Reading a nanobody interface on a Fis family regulator

The starting design is a 122-residue nanobody that sits with its CDR2 and CDR3 loops against a helix and neighbouring strand of its target, a Fis family transcriptional regulator from Psychromonas. Every structure and change in binding described here is computed, not measured.

Target sequence: MRKTDKKIEKKLRDALTEVCEVTLKDIVGYEWITHKVNYQQFPASLHIECAFSSSQVVEQLKHSQEDLRLQNIIAEKLSSVGINLQNVNKQIKMVVK

Starting design: QVQLVESGGGMVQPGGSLRLSCAASGFTISTYGMSWVRRAPGKGPEWVSTIFALIRNTYYADSVKGRFTISRDNAKNTLYLQMNSLKPEDTALYYCAREMQSSPVVGEYDYWGQGTQVTVSS

Computed backbone of the complex, before any changes:
Amino acid sequence: MRKTDKKIEKKLRDALTEVCEVTLKDIVGYEWITHKVNYQQFPASLHIECAFSSSQVVEQLKHSQEDLRLQNIIAEKLSSVGINLQNVNKQIKMVVK
Amino acid sequence: QVQLVESGGGMVQPGGSLRLSCAASGFTISTYGMSWVRRAPGKGPEWVSTIFALIRNTYYADSVKGRFTISRDNAKNTLYLQMNSLKPEDTALYYCAREMQSSPVVGEYDYWGQGTQVTVSS
């Protein structure tokens, strides 16, 4: 990892940790968040998955449009630290654990 | 007082397995990024694997991908490294290290254990 990549990764980890603590931990059925990234193709390669306990929970999030709200919260937090996603719907997914 | 104590090293034949442990005290392991770093004879430190705190990401050096698995047990405040399909080039002193939260970059550590020796030979 280059030093510039290590700085971006630190910002990414800190931003996602804050989203967990402020927003995700209190959502019924939330399990974890993960990310994958190739810094040679950043930020387009950044993929974030929010995992939930069952497909029923994920379907309820979609029905209530909470999935869109969570995507926007994550995208706005990342933007606040200089990480601007171009395709939020592709890059941030609600998944079953 | 922060302490990290590694154990589980030993001698093993090529193709064998070992599980390393790192017992943490003085802090809650689940709130920090934690890494395994190894130092082979006459070599500098080589990063092996990292597990992050609230974000459930794990990362591996290319040389160990598919053979090593990092994990932790939050109830025991302990970090693990499962090492399978061991090779002679895995011979090293293995350290666990705690990620420095105040650093502006990942991969900087504020506390290290004493290390546990892994020797892979016929």

Numbering runs sequentially along each chain, not by an antibody scheme. In CDR2, the binder's F52 rests on target R13, L54 on T17 and E21, and I55 on L16 and I33. Binder R56 and N57 follow the target strand from W32 to H35, and Y59 reaches target E9 and H35. In CDR3, E99 forms a salt bridge with target R13, while Q101, V105 and V106 meet the helix around target K6, K7 and K10. Each round mutates the parent, meaning the best design so far, and is judged against it.

1. Binder Y59 hydrogen-bonds to target E9 and H35, M100 grazes target K10, and G107 has no lasting contact. What verdict would you give Y59T, M100D and G107D together? Favourable; predicted binding goes up, and this variant becomes the parent. T59 gives up the hydrogen bonds, D100 still only grazes K10, and D107 forms a salt bridge with target K6. Negative charge plausibly suits this lysine-rich helix, though no single mutation can take the credit.

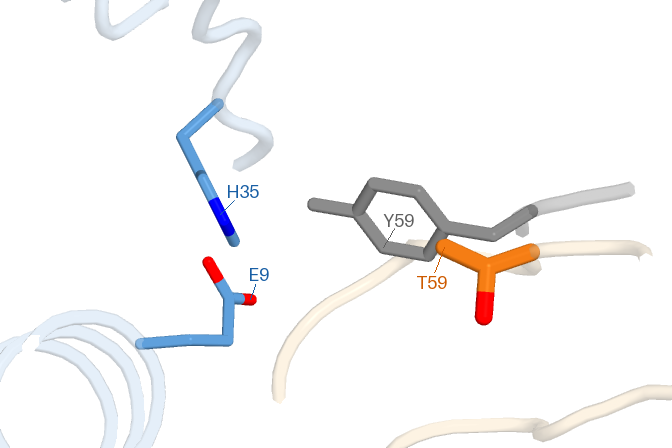
Y59T beside target E9 and H35, with the old side chain in gray, the new one in orange and target residues in blue. Each close-up shows one of several predicted models, with close polar atoms joined by dashes; the description keeps to bonds found in a majority of the models.

2. The backbone of binder Q101 hydrogen-bonds to target K10. How would you describe the impact of Q101N on binding? Negligible, most likely, according to the prediction, so the parent stays. N101 makes the same bond, which presumably depends little on side-chain length because it comes from the main chain.

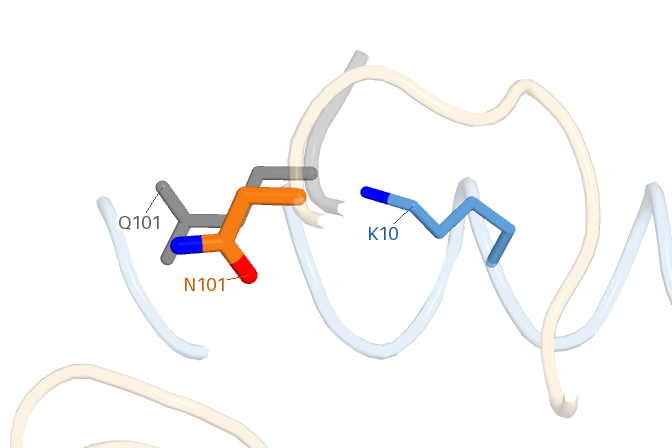
Q101N beside target K10.

3. Binder R56 lies against target W32 and T34 and pairs backbones with I33. If the binder carried R56T, would binding get stronger? No, it is predicted to weaken instead, and the mutation is dropped. T56 only brushes target E31 and W32. Binder I55 trades target R13 and L16 for C20, and binder N57 loses its bond to the H35 backbone. A short, branched side chain may cover the strand too poorly to keep CDR2 seated.

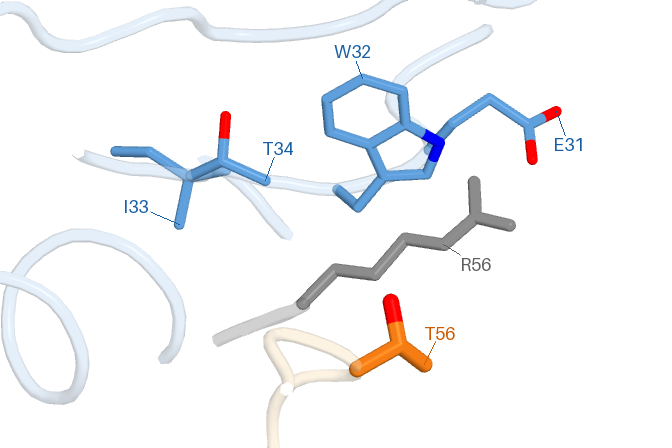
R56T with target E31, W32, I33 and T34.

4. In the parent, F52 rests on target R13 and H35, and the S103 backbone bonds to target K10. Is binding preserved with F52D and S103E? No, predicted binding is greatly reduced, and neither mutation is kept. The variant cannot be placed reliably on the target, so there are no new contacts to read. Losing the aromatic ring is a plausible cause, but S103E may contribute.

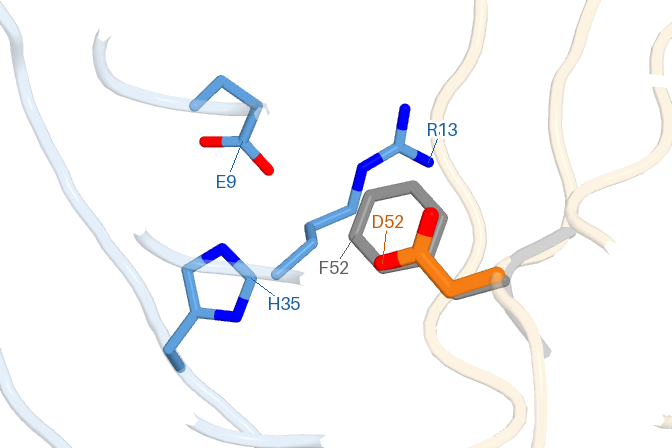
F52D laid onto the parent's pose, near target E9, R13 and H35.

5. Binder V106 pairs backbones with target K6 and nestles among K6, E9, K10 and R13. Is there any binding benefit from V106N? None; it is a large predicted liability, and the parent stands. No dependable bound arrangement emerges. Valine probably fits between the carbon stems of these charged residues in a way that asparagine, with its different shape and polar amide, cannot.

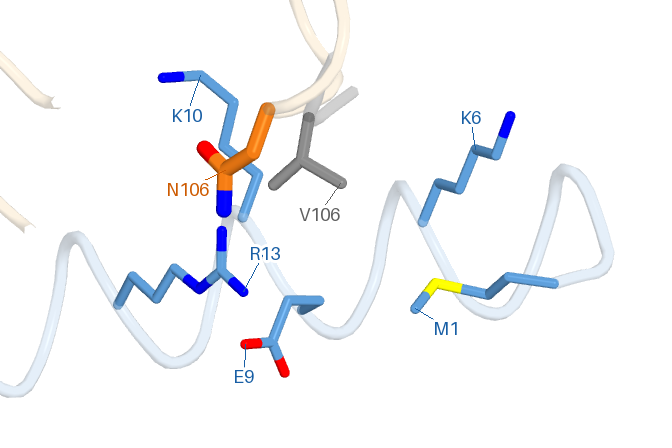
V106N among target K6, E9, K10 and R13.

6. Binder N57 lies against target H35 and hydrogen-bonds to both its backbone and its side chain. How does binding shift, if at all, with N57R? It shifts downward in the prediction, so the parent is unchanged. R57 forms a salt bridge with target E9 and still bonds to H35, and the binder's R56 backbone gains a bond to target T34. However, the bond to the H35 backbone disappears, and binder F52 loses touch with H35. The bulk of arginine may cost more here than its charge pairing returns.

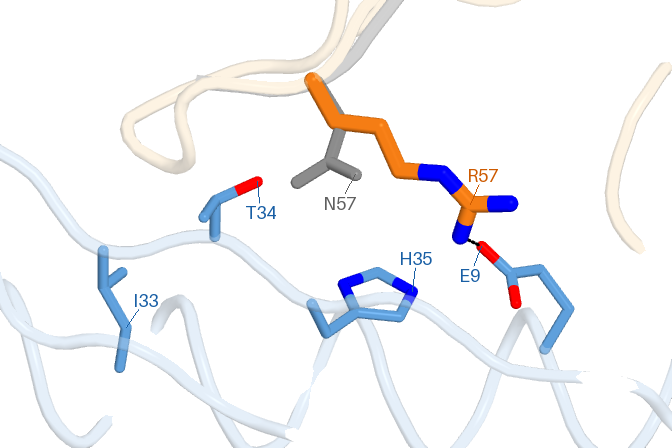
N57R with target E9, I33, T34 and H35.

7. Binder L54 covers target T17 and E21, R56 runs along target W32 to T34, and N57 holds target H35. What verdict would you give L54F, R56G and N57V? Strongly unfavourable; predicted binding goes far down, and all three are discarded. The model finds no trustworthy placement. Removing the side chain at 56 may loosen the hold on the strand, but the three effects cannot be separated.

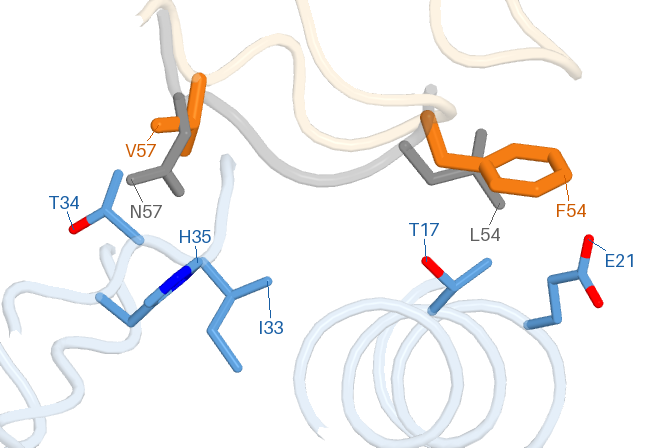
L54F and N57V laid onto the parent's pose, near target T17, E21 and I33 to H35.

8. Binder N57 bonds to target H35, and binder E99 pairs its charge with target R13. How would you describe the impact of N57Q with E99W? Negative, most likely: computed binding falls, and the parent remains. The nanobody docks differently, with Q57 bonding to target T23 and W99 skimming target S64 and R69. Losing the salt bridge could help unseat it, although neither mutation is tested alone.

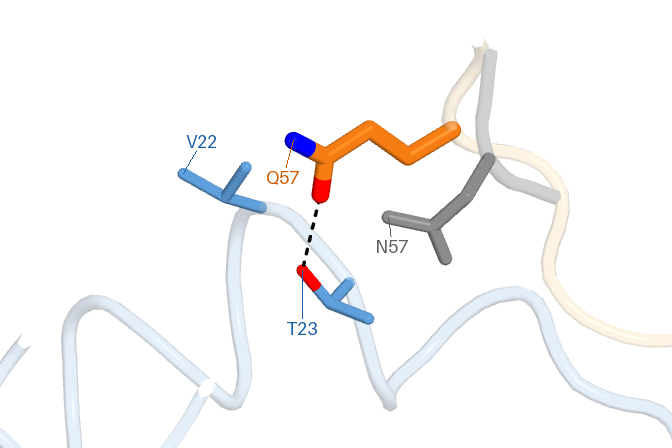
N57Q near target V22 and T23, with the parent laid onto the variant's pose.

9. Binder L54 touches target T17 and E21, I55 sits against target R13, L16 and I33, and P104 skims target K7 and K10. If the binder carried L54R, I55W and P104Y, would binding get stronger? No, it is expected to stay about the same, so the parent is retained. In a shifted pose, R54 forms a salt bridge with target E21, W55 lies on C20, E21 and K25, and Y104 meets K3 and K7. Binder R56 also pairs with target E31, but the bonds from N57 to target H35 and from Q101 to target K10 vanish. Gains and losses appear to cancel.

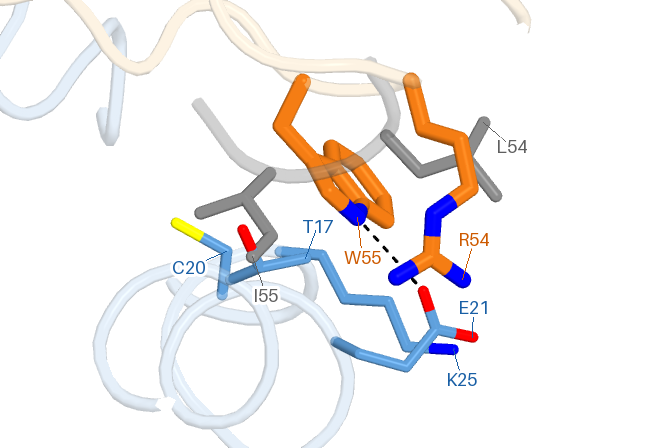
I55W and L54R near target T17, C20, E21 and K25, with the parent laid onto the variant's pose.

10. Binder F52 leans on target R13 and H35, while V106 fills the space among target K6, E9, K10 and R13. Is binding preserved with F52Q and V106R? No, it is sharply reduced in the prediction, and the pair is set aside. No credible pose is available to explain the drop. The variant both removes a ring and puts a long positive side chain among positive target residues, and either could be costly.

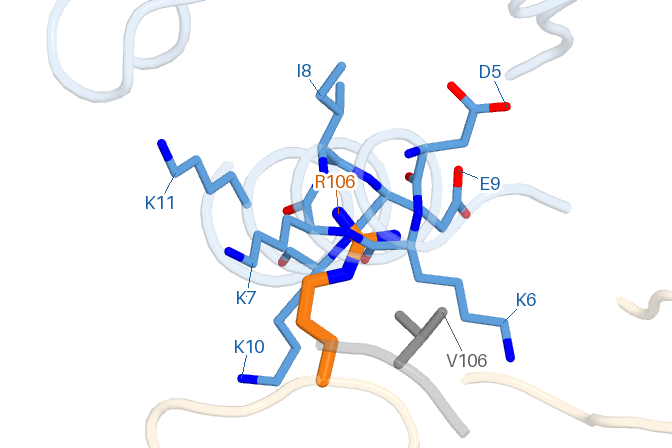
V106R laid onto the parent's pose, beside target residues D5 to K11.

11. The ring of binder F52 contacts target R13 and H35. Is there any binding benefit from F52W? Yes, a predicted benefit, and this variant becomes the parent. W52 keeps both contacts and reaches target L16. Around it, binder I55 moves from target R13, L16 and I33 to C20, N57 bonds to the target I33 backbone, and T59 bonds to target R13. The larger ring probably covers more of the helix, though the rearranged neighbours may also matter.

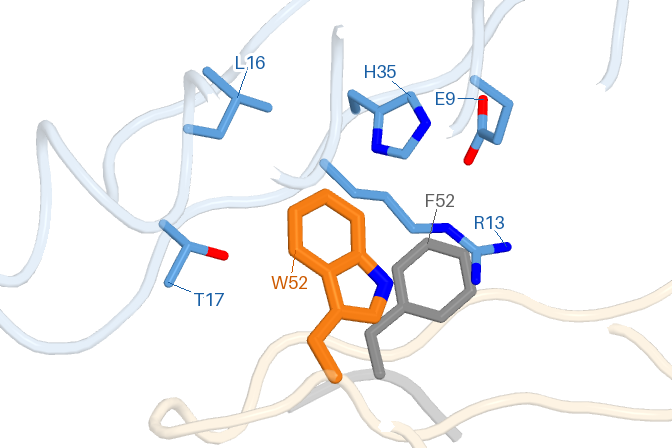
F52W with target R13, L16 and H35.

12. Binder W52 now covers target R13, L16 and H35, and N57 touches target I33 and bonds to its backbone. How does binding shift, if at all, with W52F and N57G? It shifts far upward in the prediction, giving a new parent. F52 returns to R13 and H35, and G57 has no stable contact. Binder I55 leaves target C20 and regains R13, L16 and I33, while T59 loses its bond to R13. Only N57G distinguishes this variant from the round 1 design, so the glycine accounts for the gain over that design. Its small size or backbone freedom may let CDR2 settle more comfortably.

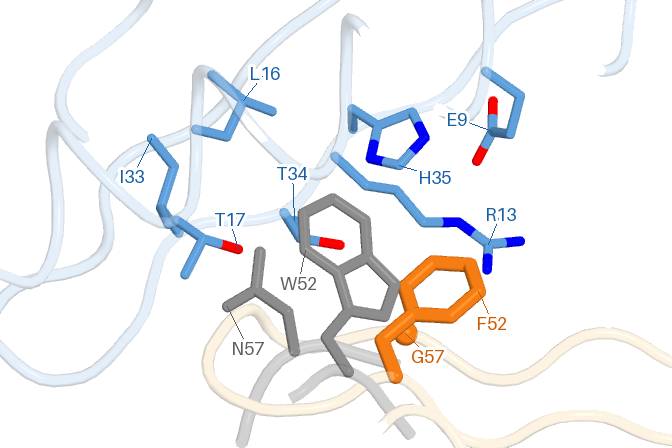
W52F and N57G with target R13, L16, I33 and H35.

13. Binder F52 again lies against target R13 and H35. What verdict would you give F52E? Very unfavourable; modelled binding goes down steeply, and F52 stays. E52 touches R13 and forms a salt bridge with it, but no longer reaches H35. The pose shifts, and binder I55 loses target T17 while R56 loses its bond to target T34. Charge pairing seems a poor substitute for a broad, nonpolar ring here.

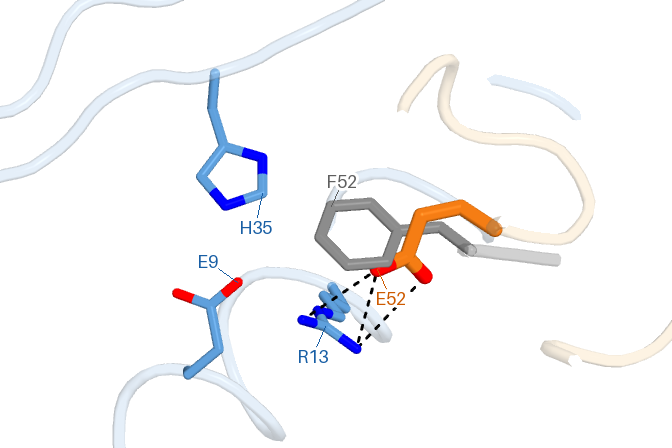
F52E with target E9, R13 and H35.

14. Binder V106 bonds to the target K6 backbone and fits against K6, E9, K10 and R13. How would you describe the impact of V106T? Most likely negligible for predicted binding, so valine is retained. T106 keeps the backbone bond and the packing against E9, K10 and R13. Threonine is polar like asparagine but shaped like valine, which suggests that a compact, beta-branched shape is what counts.

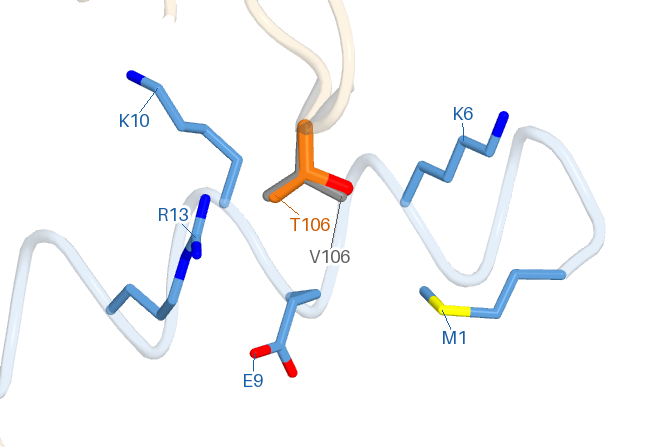
V106T among target K6, E9, K10 and R13.

15. Binder L54 rests on target T17 and E21, and V106 sits on the helix with its backbone bonded to target K6. If the binder carried L54M and V106Y, would binding get stronger? No, it is predicted to weaken greatly, and the parent holds. M54 keeps the contacts of leucine. Y106 touches target M1, K6, E9 and K10, but lacks the backbone bond and the contact with R13. An oversized residue at 106 is the likelier cause, though it is not isolated.

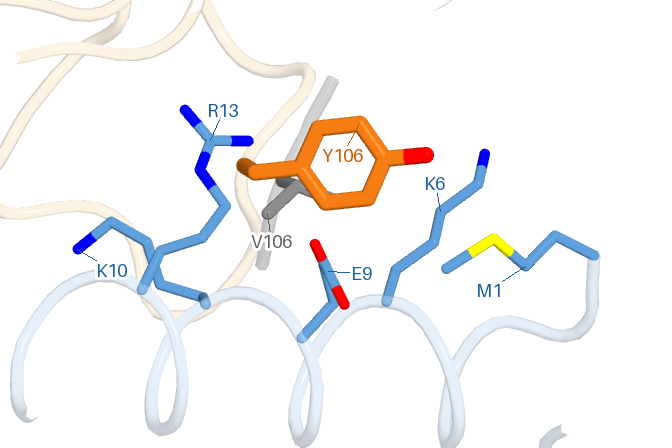
V106Y with target M1, K6, E9, K10 and R13.

16. Binder L54 meets target T17 and E21, R56 lies on target W32 with backbone bonds to I33 and T34, and P104 grazes target K6, K7 and K10. Is binding preserved with L54K, R56L and P104D? Yes, essentially preserved in the prediction, and the parent is not replaced. K54 adds a salt bridge with target E21, D104 adds one with K7, and binder V105 reaches K3. L56 covers W32 and T34 and keeps both backbone bonds, suggesting that this position can do without a charge. The contacts do not explain why the added salt bridges bring no net gain.

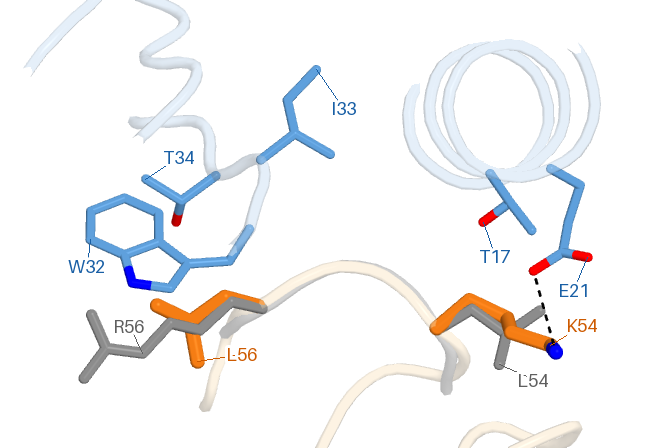
R56L and L54K with target T17, E21, W32, I33 and T34.

17. Binder F52 contacts target R13 and H35, V105 lies on target K6 and K7, and D107 only brushes K6 in this parent. Is there any binding benefit from F52H, V105I and D107Y? None; the set is a major predicted liability and is left behind. H52 touches and hydrogen-bonds to R13 but loses H35, I105 keeps the contacts of valine, and Y107 lies on K6 and bonds to R13. The smaller, more polar ring at 52 or the lost negative charge at 107 may be responsible.

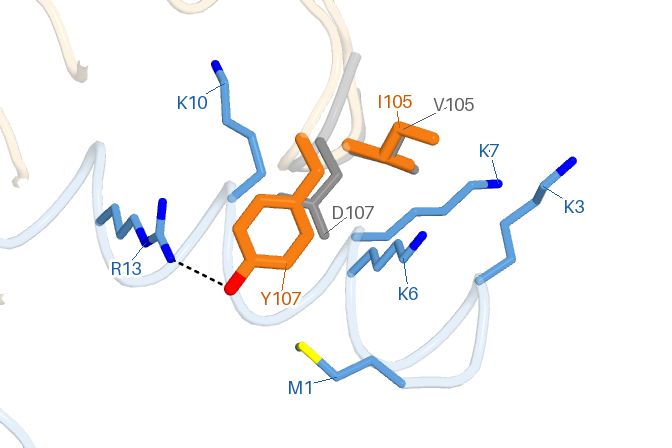
V105I and D107Y with target K6, K7, K10 and R13.

18. Binder L54 lies on target T17 and E21, and I55 tucks against target R13, L16, T17 and I33. How does binding shift, if at all, with L54H and I55L? It shifts far downward in the prediction, and the parent is kept. H54 holds its contacts and adds a hydrogen bond to E21, whereas L55 retains only R13 and L16. The branching of isoleucine may be what lets it span helix and strand, although a cost from histidine cannot be excluded.

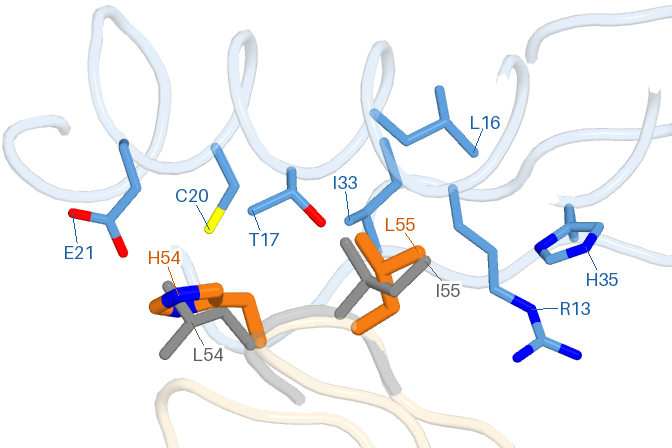
I55L and L54H with target R13, L16, T17, E21 and I33.

The best design overall comes from round 12. It carries N57G, Y59T, M100D and G107D, and is predicted to bind far better than the start.

Final design: QVQLVESGGGMVQPGGSLRLSCAASGFTISTYGMSWVRRAPGKGPEWVSTIFALIRGTTYADSVKGRFTISRDNAKNTLYLQMNSLKPEDTALYYCAREDQSSPVVDEYDYWGQGTQVTVSS

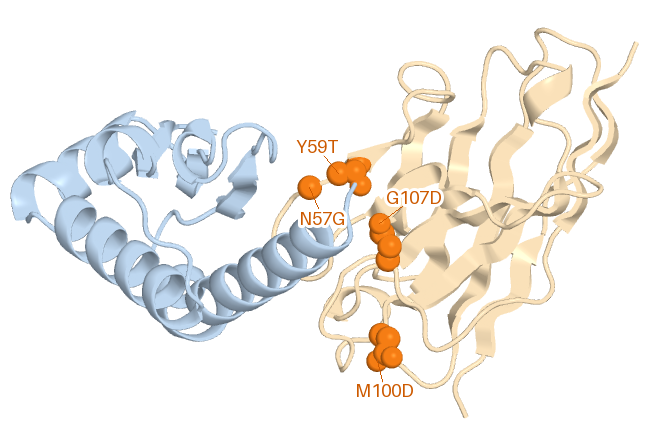
The whole final complex, with the target in pale blue, the binder in pale orange and the side chains that differ from the start as orange spheres.

Against this target, the predictions favour a binder that surrounds target R13 and makes backbone bonds to both helix and strand. In CDR2, that means a large aromatic ring at 52, isoleucine at 55, and a side chain at 56, such as arginine or leucine, that can lie on target W32 while the backbone pairs with I33. Glycine is the preferred residue at 57, despite having no steady contact of its own. Binder position 54 covers target T17 and E21 with leucine, and positive residues appear there in combinations that leave predicted binding level.

In CDR3, the predictions favour valine or threonine at 106, with E99 paired to target R13, V105 against target K6 and K7, and the backbones of 101 and 103 bonded to target K10. Aspartates at 100 and 107 are favoured as a package with T59. The changes to avoid are smaller polar or acidic residues at 52, threonine at 56, arginine at 57, and asparagine or bulky residues at 106. An added salt bridge or hydrogen bond is not expected to pay when it disturbs the close fit of these positions.